# Substitutions in a minibinder against ribosomal protein bS6

The target was small ribosomal subunit protein bS6 from Candidatus Saccharibacteria.

Target sequence: MSQTATGRYEMVVLFRPELEAQMDKPLGTIANLIKDNGGKIISEDDWGRKSLAYKIAGQTHAVYRVYQLELPSTAPAKIDSTLNITDDVLRHLITKVDAKIEAWLAENKKAREEAKATRESASAE

Starting binder sequence: SSERSEAAAATVYARLKSGKPLGGVVEFSLDEFKEYIKLAAERLGITEDEFLDLVDEFLDSAQ

Folding the sequences together gives this model.
């Protein structure tokens, strides 16, 4: 009855680019942070090194990693606070997952692909 | 499944292009998410569909 409900979250972490060659320690730090806050990693996706639209801590690139998480509702704020002071992490973002958003994006992508095919067969203007 | 990564990618891309710092915990309703994407596209001077195409390119591109 008094249990904290869990929910689905996505977490994007931007690591310092020089860590690309030695990710074991920073990834372990993230895994421990999630576990220590009662969370579970559903999946991880390595987006690799990508450019930034603006410099972050003097960097023009970062190593991106995206986590699909199941977290108690109290965990996101605590994880956020810790990541704000984690030197290996340039930036992060935690987003609560909403199945309606995922569905809308899938429908929109299908529509965009169809419209793109139509534009390709039409002349300019 | 992989669509969830696209929502995170769209949010990250929008913040990077607007110059706003990443960070924090964000929770969107669908309507709030749509409005967020609309505002991001308006700031770039493009349509919402063009914005989401750029997000797809961001996800797929080698840097």
């Amino acid at each position: 009855m008094s249990q904290t409900a869990t929910g689905r979250y996505e977490m994007v972490v931007l690591f310092r680019p020089e860590l690309e060659a030695q990710m074991d320690k920073p990834l372990g730090t993230i895994a421990n942070l999630i576990k220590d806050n009662g969370g579970k990693i559903i999946s991880e996706d390595d987006w690799g090194r990508k450019s930034l639209a603006y410099k972050i801590a003097g960097q023009t690139h970062a190593v991106y990693r995206v986590y699909q998480l199941e977290l108690p509702s109290t965990a996101p704020a605590k994880i956020d606070s810790t990541l704000n002071i984690t030197d290996d992490v340039l930036r992060h973002l935690i987003t609560k997952v909403d199945a309606k958003i995922e569905a809308w994006l899938a429908e929109n992508k299908k529509a965009r692909e169809e419209a793109k095919a139509t534009r390709e067969s039409a002349s300019a203007e | 499944s992989s669509e969830r990564s696209e929502a995170a990618a769209a949010t990250v891309y929008a913040r990077l292009k607007s110059g706003k710092p990443l960070g924090g915990v964000v929770e969107f309703s669908l309507d709030e998410f749509k409005e967020y994407i609309k505002l991001a596209a308006e700031r770039l001077g493009i349509t919402e569909d063009e914005f989401l195409d750029l997000v797809d390119e961001f996800l797929d591109s080698a840097q």

None of these binders was made or assayed; all structures and binding effects are predictions.

## Trial 1

Alanine in place of the binder's Val26 was predicted to be strongly deleterious, and the starting design remained the incumbent. This loop valine had formed backbone hydrogen bonds with target Ile94 and Lys96, whereas the variant could not be placed reliably. Alanine can make the same bonds, so valine's branched side chain may have mattered by favoring an extended backbone.

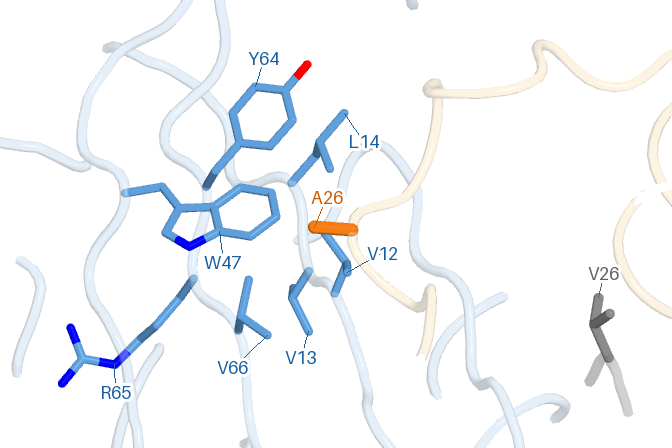
Alanine (orange) in place of binder Val26 (gray), overlaid on the incumbent's pose, with target residues including Val12, Leu14 and Trp47 in blue. These views use one predicted model apiece and draw its polar contacts as dashes; the discussion ignores those that don't recur across predictions.

## Trial 2

Lysine in place of binder Arg4, threonine in place of Val25 and leucine in place of Phe28 were together far inferior by the score. The binder adopted another pose, in which none of these loop residues held a lasting contact. Val25 had rested against target Pro76, Asp80 and Ile94, while the other two had only grazed the surface. A hydroxyl on that partly nonpolar patch was a plausible cause, though it was not tried alone.

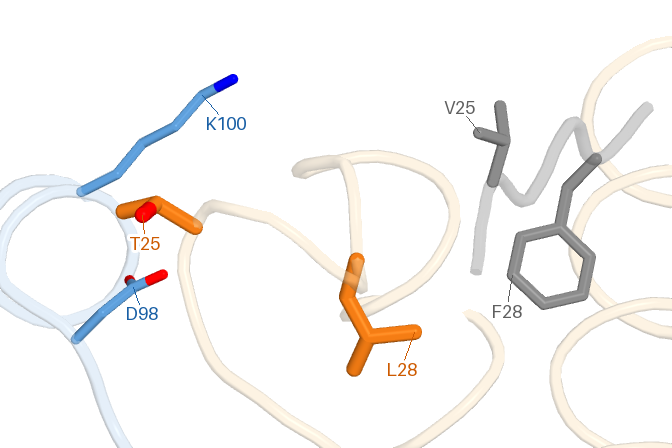
Threonine and leucine in place of binder Val25 and Phe28, with the old binder overlaid on the new pose and target Asp98 and Lys100 drawn.

## Trial 3

Asparagine in place of binder Gly23 was predicted to be beneficial, and this variant became the incumbent. The loop glycine had offered only a backbone hydrogen bond to target His92. Asparagine still bonded to that backbone, but also packed against target Arg91 and His92 and hydrogen-bonded to Asn84. Its small amide, able to both donate and accept hydrogen bonds, apparently suited this polar patch well enough to outweigh the contacts that binder Ser61 and Gln63 lost with target Lys50.

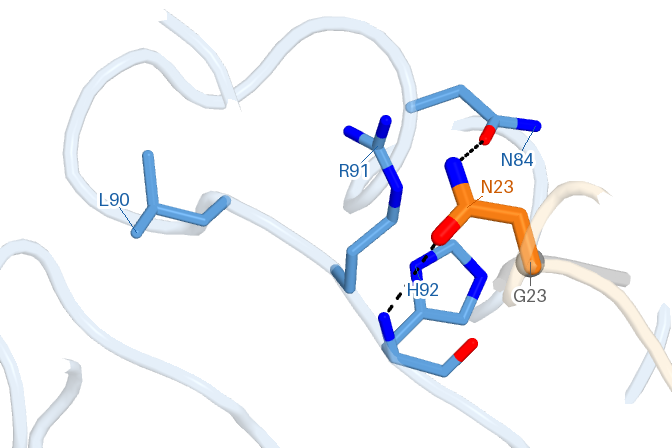
Asparagine in place of binder Gly23, with target Asn84, Leu90, Arg91 and His92.

## Trial 4

Aspartate in place of binder Ser2, histidine in place of Phe33 and aspartate in place of Glu57 were expected to hurt greatly. No dependable model of the complex emerged. Ser2 and Glu57 had made no persistent contacts, but Phe33, in helix 2, had nestled against target Ile101, Trp104 and Leu105. That made the histidine the likeliest culprit, although this trial could not separate the three.

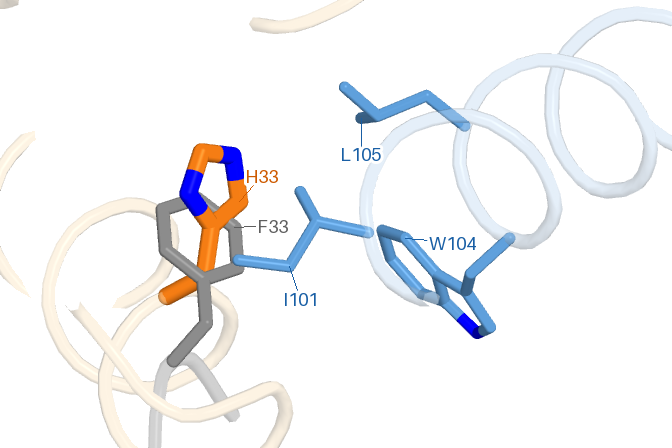
Histidine in place of binder Phe33, with target Ile101, Trp104 and Leu105.

## Trial 5

Histidine in place of binder Phe33, this time alone, was predicted to be strongly deleterious. It kept the contact with target Ile101 but lost Trp104 and Leu105. Other contacts rearranged, and new packing of binder Ile37 against target Trp104 did not compensate. The smaller, more polar ring probably covered this hydrophobic helix face poorly, which could also account for trial 4.

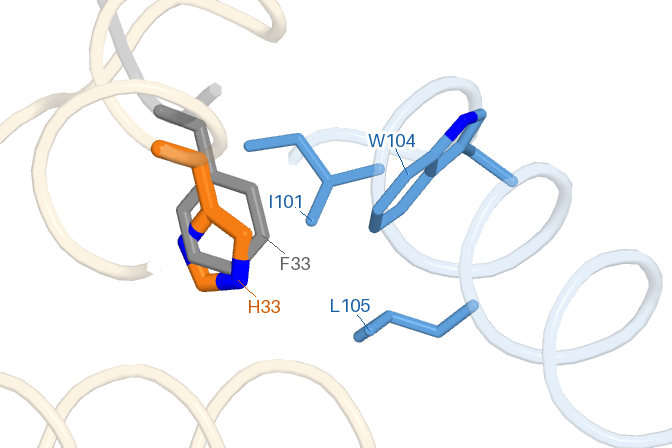
Histidine in place of binder Phe33, beside target Ile101, Trp104 and Leu105.

## Trial 6

Lysine in place of binder Arg4 was predicted to be neutral and was not kept. The loop arginine had lain against target Trp47, while lysine only brushed target Glu10. That packing therefore seemed dispensable, and the lysine became a less likely explanation for trial 2.

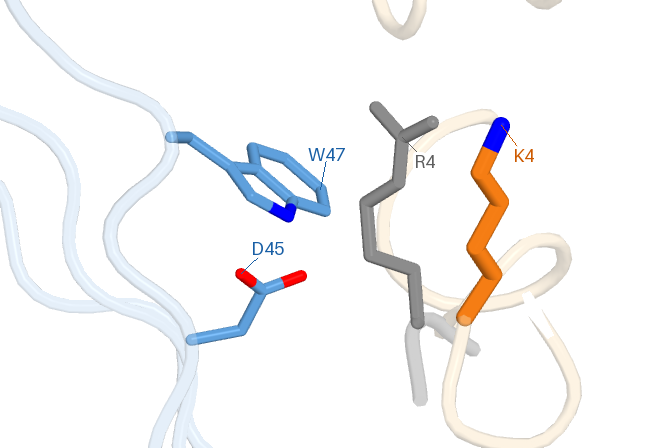
Lysine in place of binder Arg4, with target Asp45 and Trp47.

## Trial 7

Glutamate in place of binder Asp56 was expected neither to help nor to hurt, so the incumbent stood. The aspartate, in helix 3, had formed a salt bridge with target Arg112. The longer glutamate kept it and added packing and a salt bridge with target Lys109; both acids sat near the like charge of target Glu113. The extra ion pair brought no evident gain, perhaps because it cost hydration and side-chain freedom.

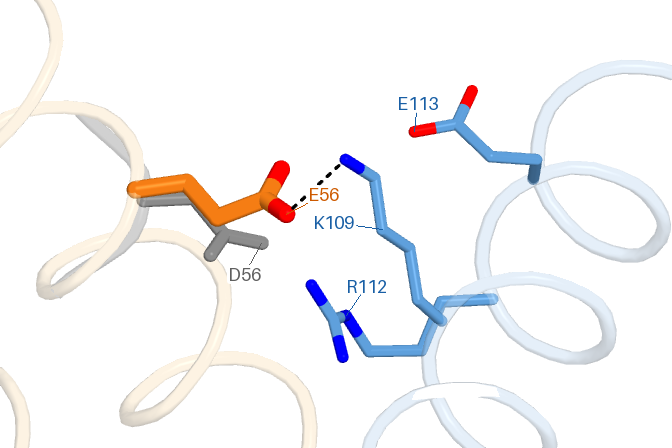
Glutamate in place of binder Asp56, with target Lys109, Arg112 and Glu113.

## Trial 8

A variant with proline in place of binder Val25, leucine in place of Val26 and phenylalanine in place of Leu52 was far inferior by the score. Pro25 kept target Pro76 and Ile94 but traded Asp80 for Tyr9 and Thr95. Binder Leu26 retained its backbone bonds and reached target Leu93, while Phe52, in binder helix 3, added target Asn108. However, the pose shifted, and the binder lost contacts with target Glu10 and Tyr54. The added bulk or proline's rigid backbone may have spoiled the overall fit.

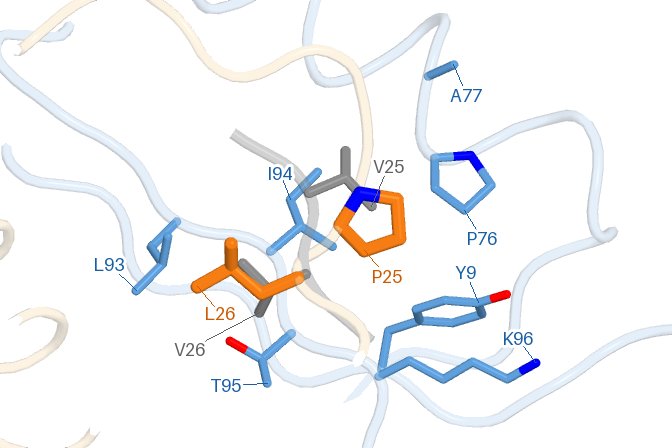
Proline and leucine in place of binder Val25 and Val26, with target residues including Tyr9, Pro76, Leu93 and Ile94.

## Trial 9

Methionine in place of binder Leu22 was about level with the incumbent by the score and was not adopted. Like the loop leucine, it packed against target Leu14 and Arg91, and it also reached Leu93. The site appeared to accept a flexible hydrophobic chain of similar size without rewarding the extra contact.

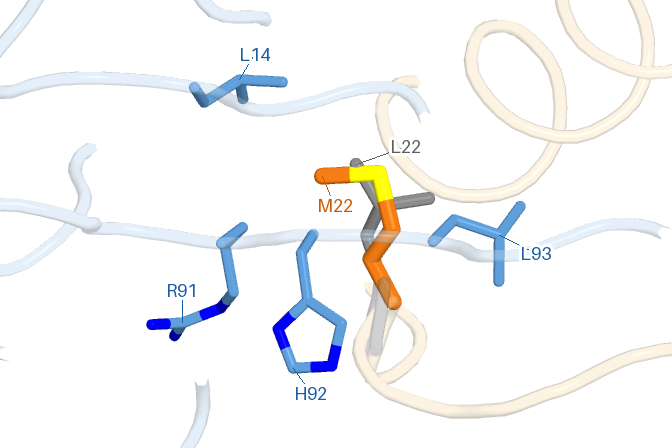
Methionine in place of binder Leu22, with target Leu14, Arg91, His92 and Leu93.

## Trial 10

Valine in place of binder Gly24 was expected to hurt severely. The loop glycine had paired its backbone with that of target Ile94, and the variant had no trustworthy binding position. There may have been no room for a branched side chain against the target strand, or the loop may have needed backbone angles that only glycine adopts easily.

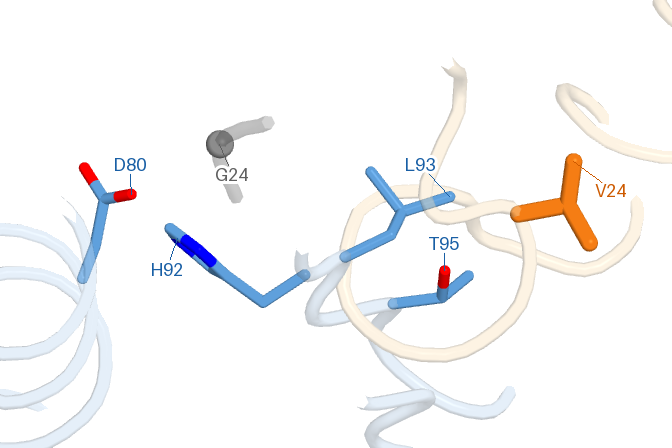
Valine in place of binder Gly24, overlaid on the incumbent's pose, with target Asp80, His92, Leu93 and Thr95.

## Trial 11

Threonine in place of binder Glu3 was predicted to be neutral, leaving the incumbent unchanged. Both residues only skimmed target Gln68 from the binder's N-terminal loop, consistent with a peripheral position where charge mattered little.

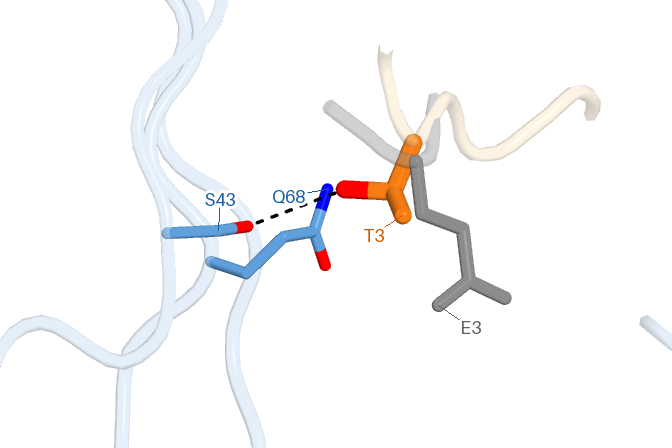
Threonine in place of binder Glu3, with target Ser43 and Gln68.

## Trial 12

Lysine in place of binder Phe28 was expected to make little difference and was not carried forward. Either side chain made only glancing contact with target Asp98 and Ile101. Tolerance of so large a chemical change at this loop position pointed further toward the threonine as the problem in trial 2.

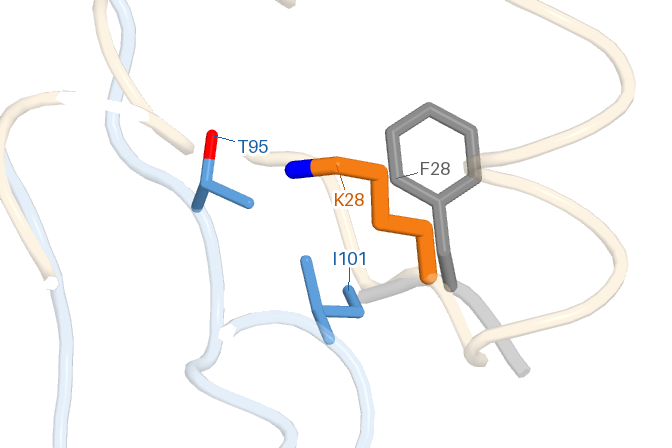
Lysine in place of binder Phe28, with target Thr95 and Ile101.

## Trial 13

Methionine in place of binder Ser29 was predicted to be highly deleterious. The variant could not be positioned with confidence, yet the serine had scarcely reached target Ile101, so the contacts did not explain the result. One possibility is that this loop serine capped the start of binder helix 2, which methionine's side chain cannot do.

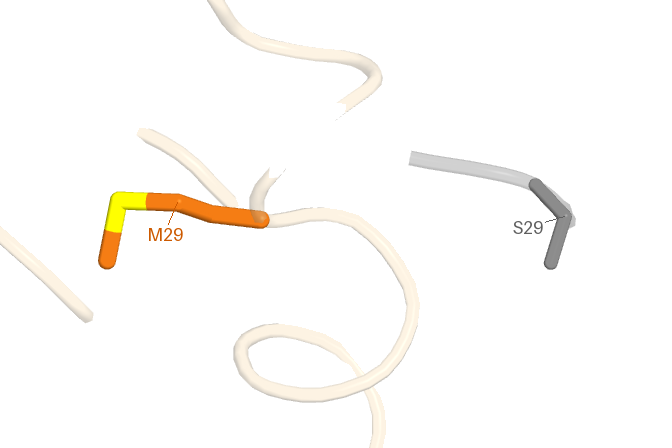
Methionine in place of binder Ser29, overlaid on the incumbent's pose, with no target residue near enough to draw.

## Trial 14

Tryptophan in place of binder Leu22, leucine in place of Asn23 and threonine in place of Leu52 were together expected to hurt greatly. No reliable complex was obtained. Tryptophan may have crowded the site at target Leu14 and Arg91, and leucine had no amide to bond with target Asn84. Threonine offered less nonpolar surface to target Trp104, Leu105 and Arg112. Any of these could have contributed.

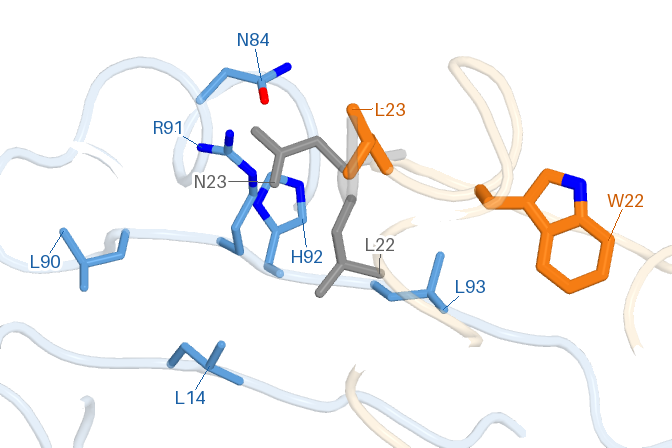
Tryptophan and leucine in place of binder Leu22 and Asn23, with target residues including Leu14, Asn84, Arg91 and His92.

## Trial 15

With asparagine in place of Ser5, proline in place of Leu22 and glutamate in place of Gly24, the binder was far inferior by the score. Its pose shifted. Position 5 lost its hydrogen bonds to target Glu10 and Glu102, and position 22 left target Leu14 and Arg91. Binder Glu24 lacked glycine's backbone bond to target Ile94 and merely grazed that strand and Asp80. This fitted the need for glycine suggested by trial 10, although the three loop changes were not separated.

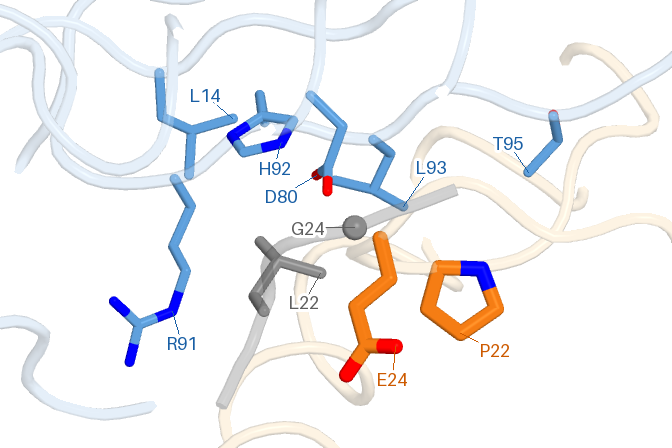
Proline and glutamate in place of binder Leu22 and Gly24, with target residues including Leu14, Asp80, Arg91 and His92.

## Trial 16

Serine in place of binder Arg4, tyrosine in place of Ala8 and methionine in place of Phe28 were predicted to be deleterious. Serine exchanged packing against target Trp47 for a hydrogen bond to Glu102, and methionine stayed marginal. Tyrosine, in helix 1, kept target Glu10 and added target Val12, but binder Ser5 and Thr11 lost their packing against target Glu10 and Leu93, respectively. Since positions 4 and 28 had tolerated other substitutions, the large ring may have unsettled the helix.

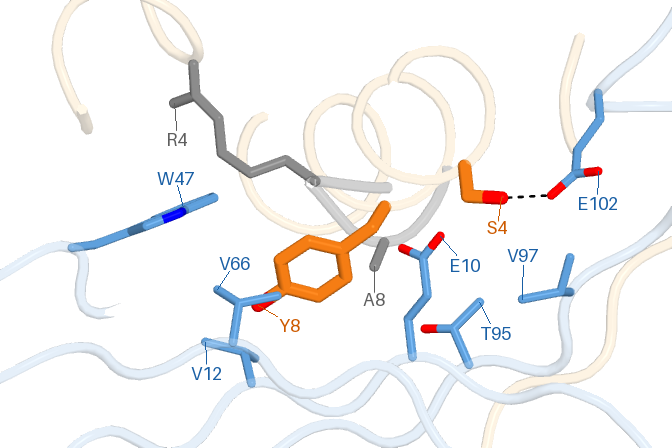
Serine and tyrosine in place of binder Arg4 and Ala8, with target residues including Glu10, Val12, Trp47 and Glu102.

## Trial 17

Arginine in place of binder Glu6, glutamine in place of Glu35 and glutamate in place of Asp60 were superior by the score, and all three entered the incumbent. Position 6, in helix 1, stayed against target Leu105 and gained a backbone hydrogen bond to Glu102, but its salt bridge with target Lys109 gave way to a pairing of like charges. Positions 35 and 60, in helices 2 and 3, had no stable target contact before or after. The new bond may have outweighed the repulsion, though effects within the binder were also possible and no single substitution could be credited.

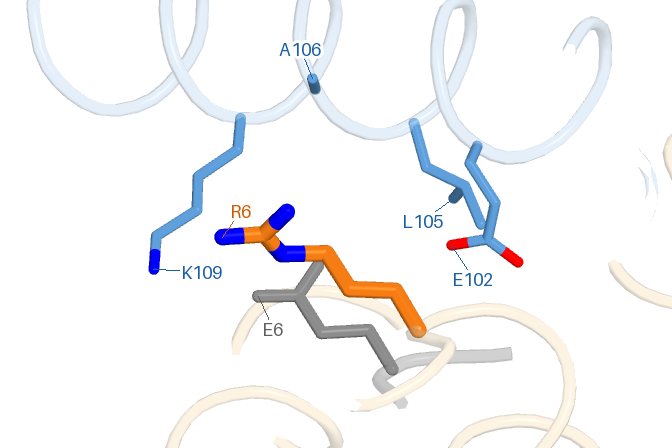
Arginine in place of binder Glu6, with target Glu102, Leu105, Ala106 and Lys109.

## Trial 18

Phenylalanine in place of binder Leu22 was expected to hurt. The ring kept target Arg91 and gained His92 and Leu93, but it lost Leu14, and neighboring binder Asn23 lost its backbone pairing with target His92. Given that methionine had been tolerated, a rigid aromatic group probably distorted the loop where an aliphatic chain could fit.

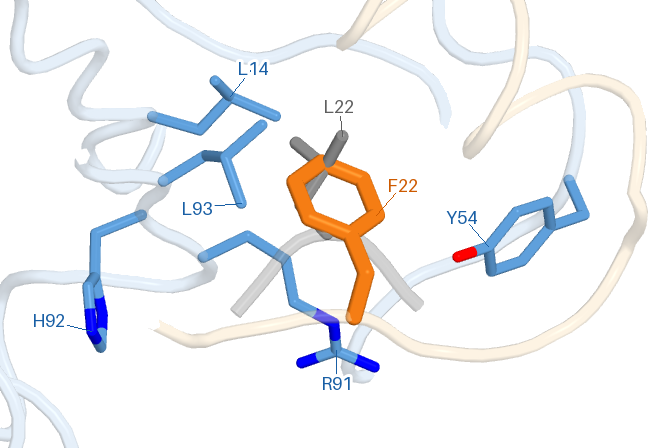
Phenylalanine in place of binder Leu22, with target Leu14, Tyr54, Arg91, His92 and Leu93.

## Trial 19

Alanine in place of binder Leu16, arginine in place of Leu30 and glutamate in place of Ala62 were predicted to be strongly deleterious. Leu16, in helix 1, had lightly touched target Ala53, Tyr54 and Tyr64. Binder Leu30, in helix 2, had lain against target Ile101 and Trp104, and binder Ala62, in helix 3, against target Trp47. The pose shifted and all three positions disengaged. Placing charges against two hydrophobic patches was a likely cause, though the individual effects were unresolved.

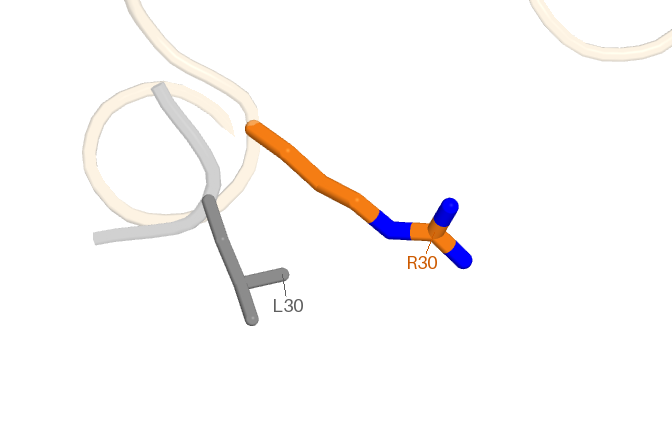
Arginine in place of binder Leu30, with the old binder overlaid on the new pose and no target residue near enough to draw.

## The resulting design

The best design was the incumbent from trial 17, far superior to the start by the score and with a confidently modelled interface. It carried Asn23 from trial 3 together with Arg6, Gln35 and Glu60.

Final binder sequence: SSERSRAAAATVYARLKSGKPLNGVVEFSLDEFKQYIKLAAERLGITEDEFLDLVDEFLESAQ

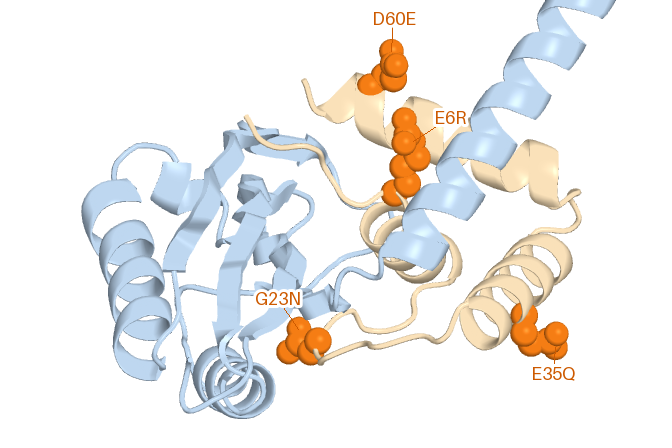
The whole final complex, with the target pale blue, the binder pale orange and side chains that differ from the start as orange spheres.

## What the predictions favored

The predictions favored a binder loop fitted closely along the target strand from Arg91 to Lys96. That meant leucine or methionine at binder position 22, a hydrogen-bonding asparagine at 23, glycine at 24 and valine at 26. Valine at 25 also appeared preferable, though it was changed only in combinations.

The target's hydrophobic face of Ile101, Trp104 and Leu105 favored phenylalanine at binder position 33 and, less certainly, leucines at 30 and 52. Acids at binder positions 53 and 56 paired with target Arg112, and nonpolar residues at 58, 59 and 62 covered target Trp47. Binder Arg6, Gln35 and Glu60 were favored as a set, while positions 3, 4 and 28 tolerated the single substitutions tried.

On the binder, the predictions argued against aromatic bulk at 22, a side chain at 24, alanine at 26, methionine at 29, and polar or charged groups facing the target's hydrophobic patches.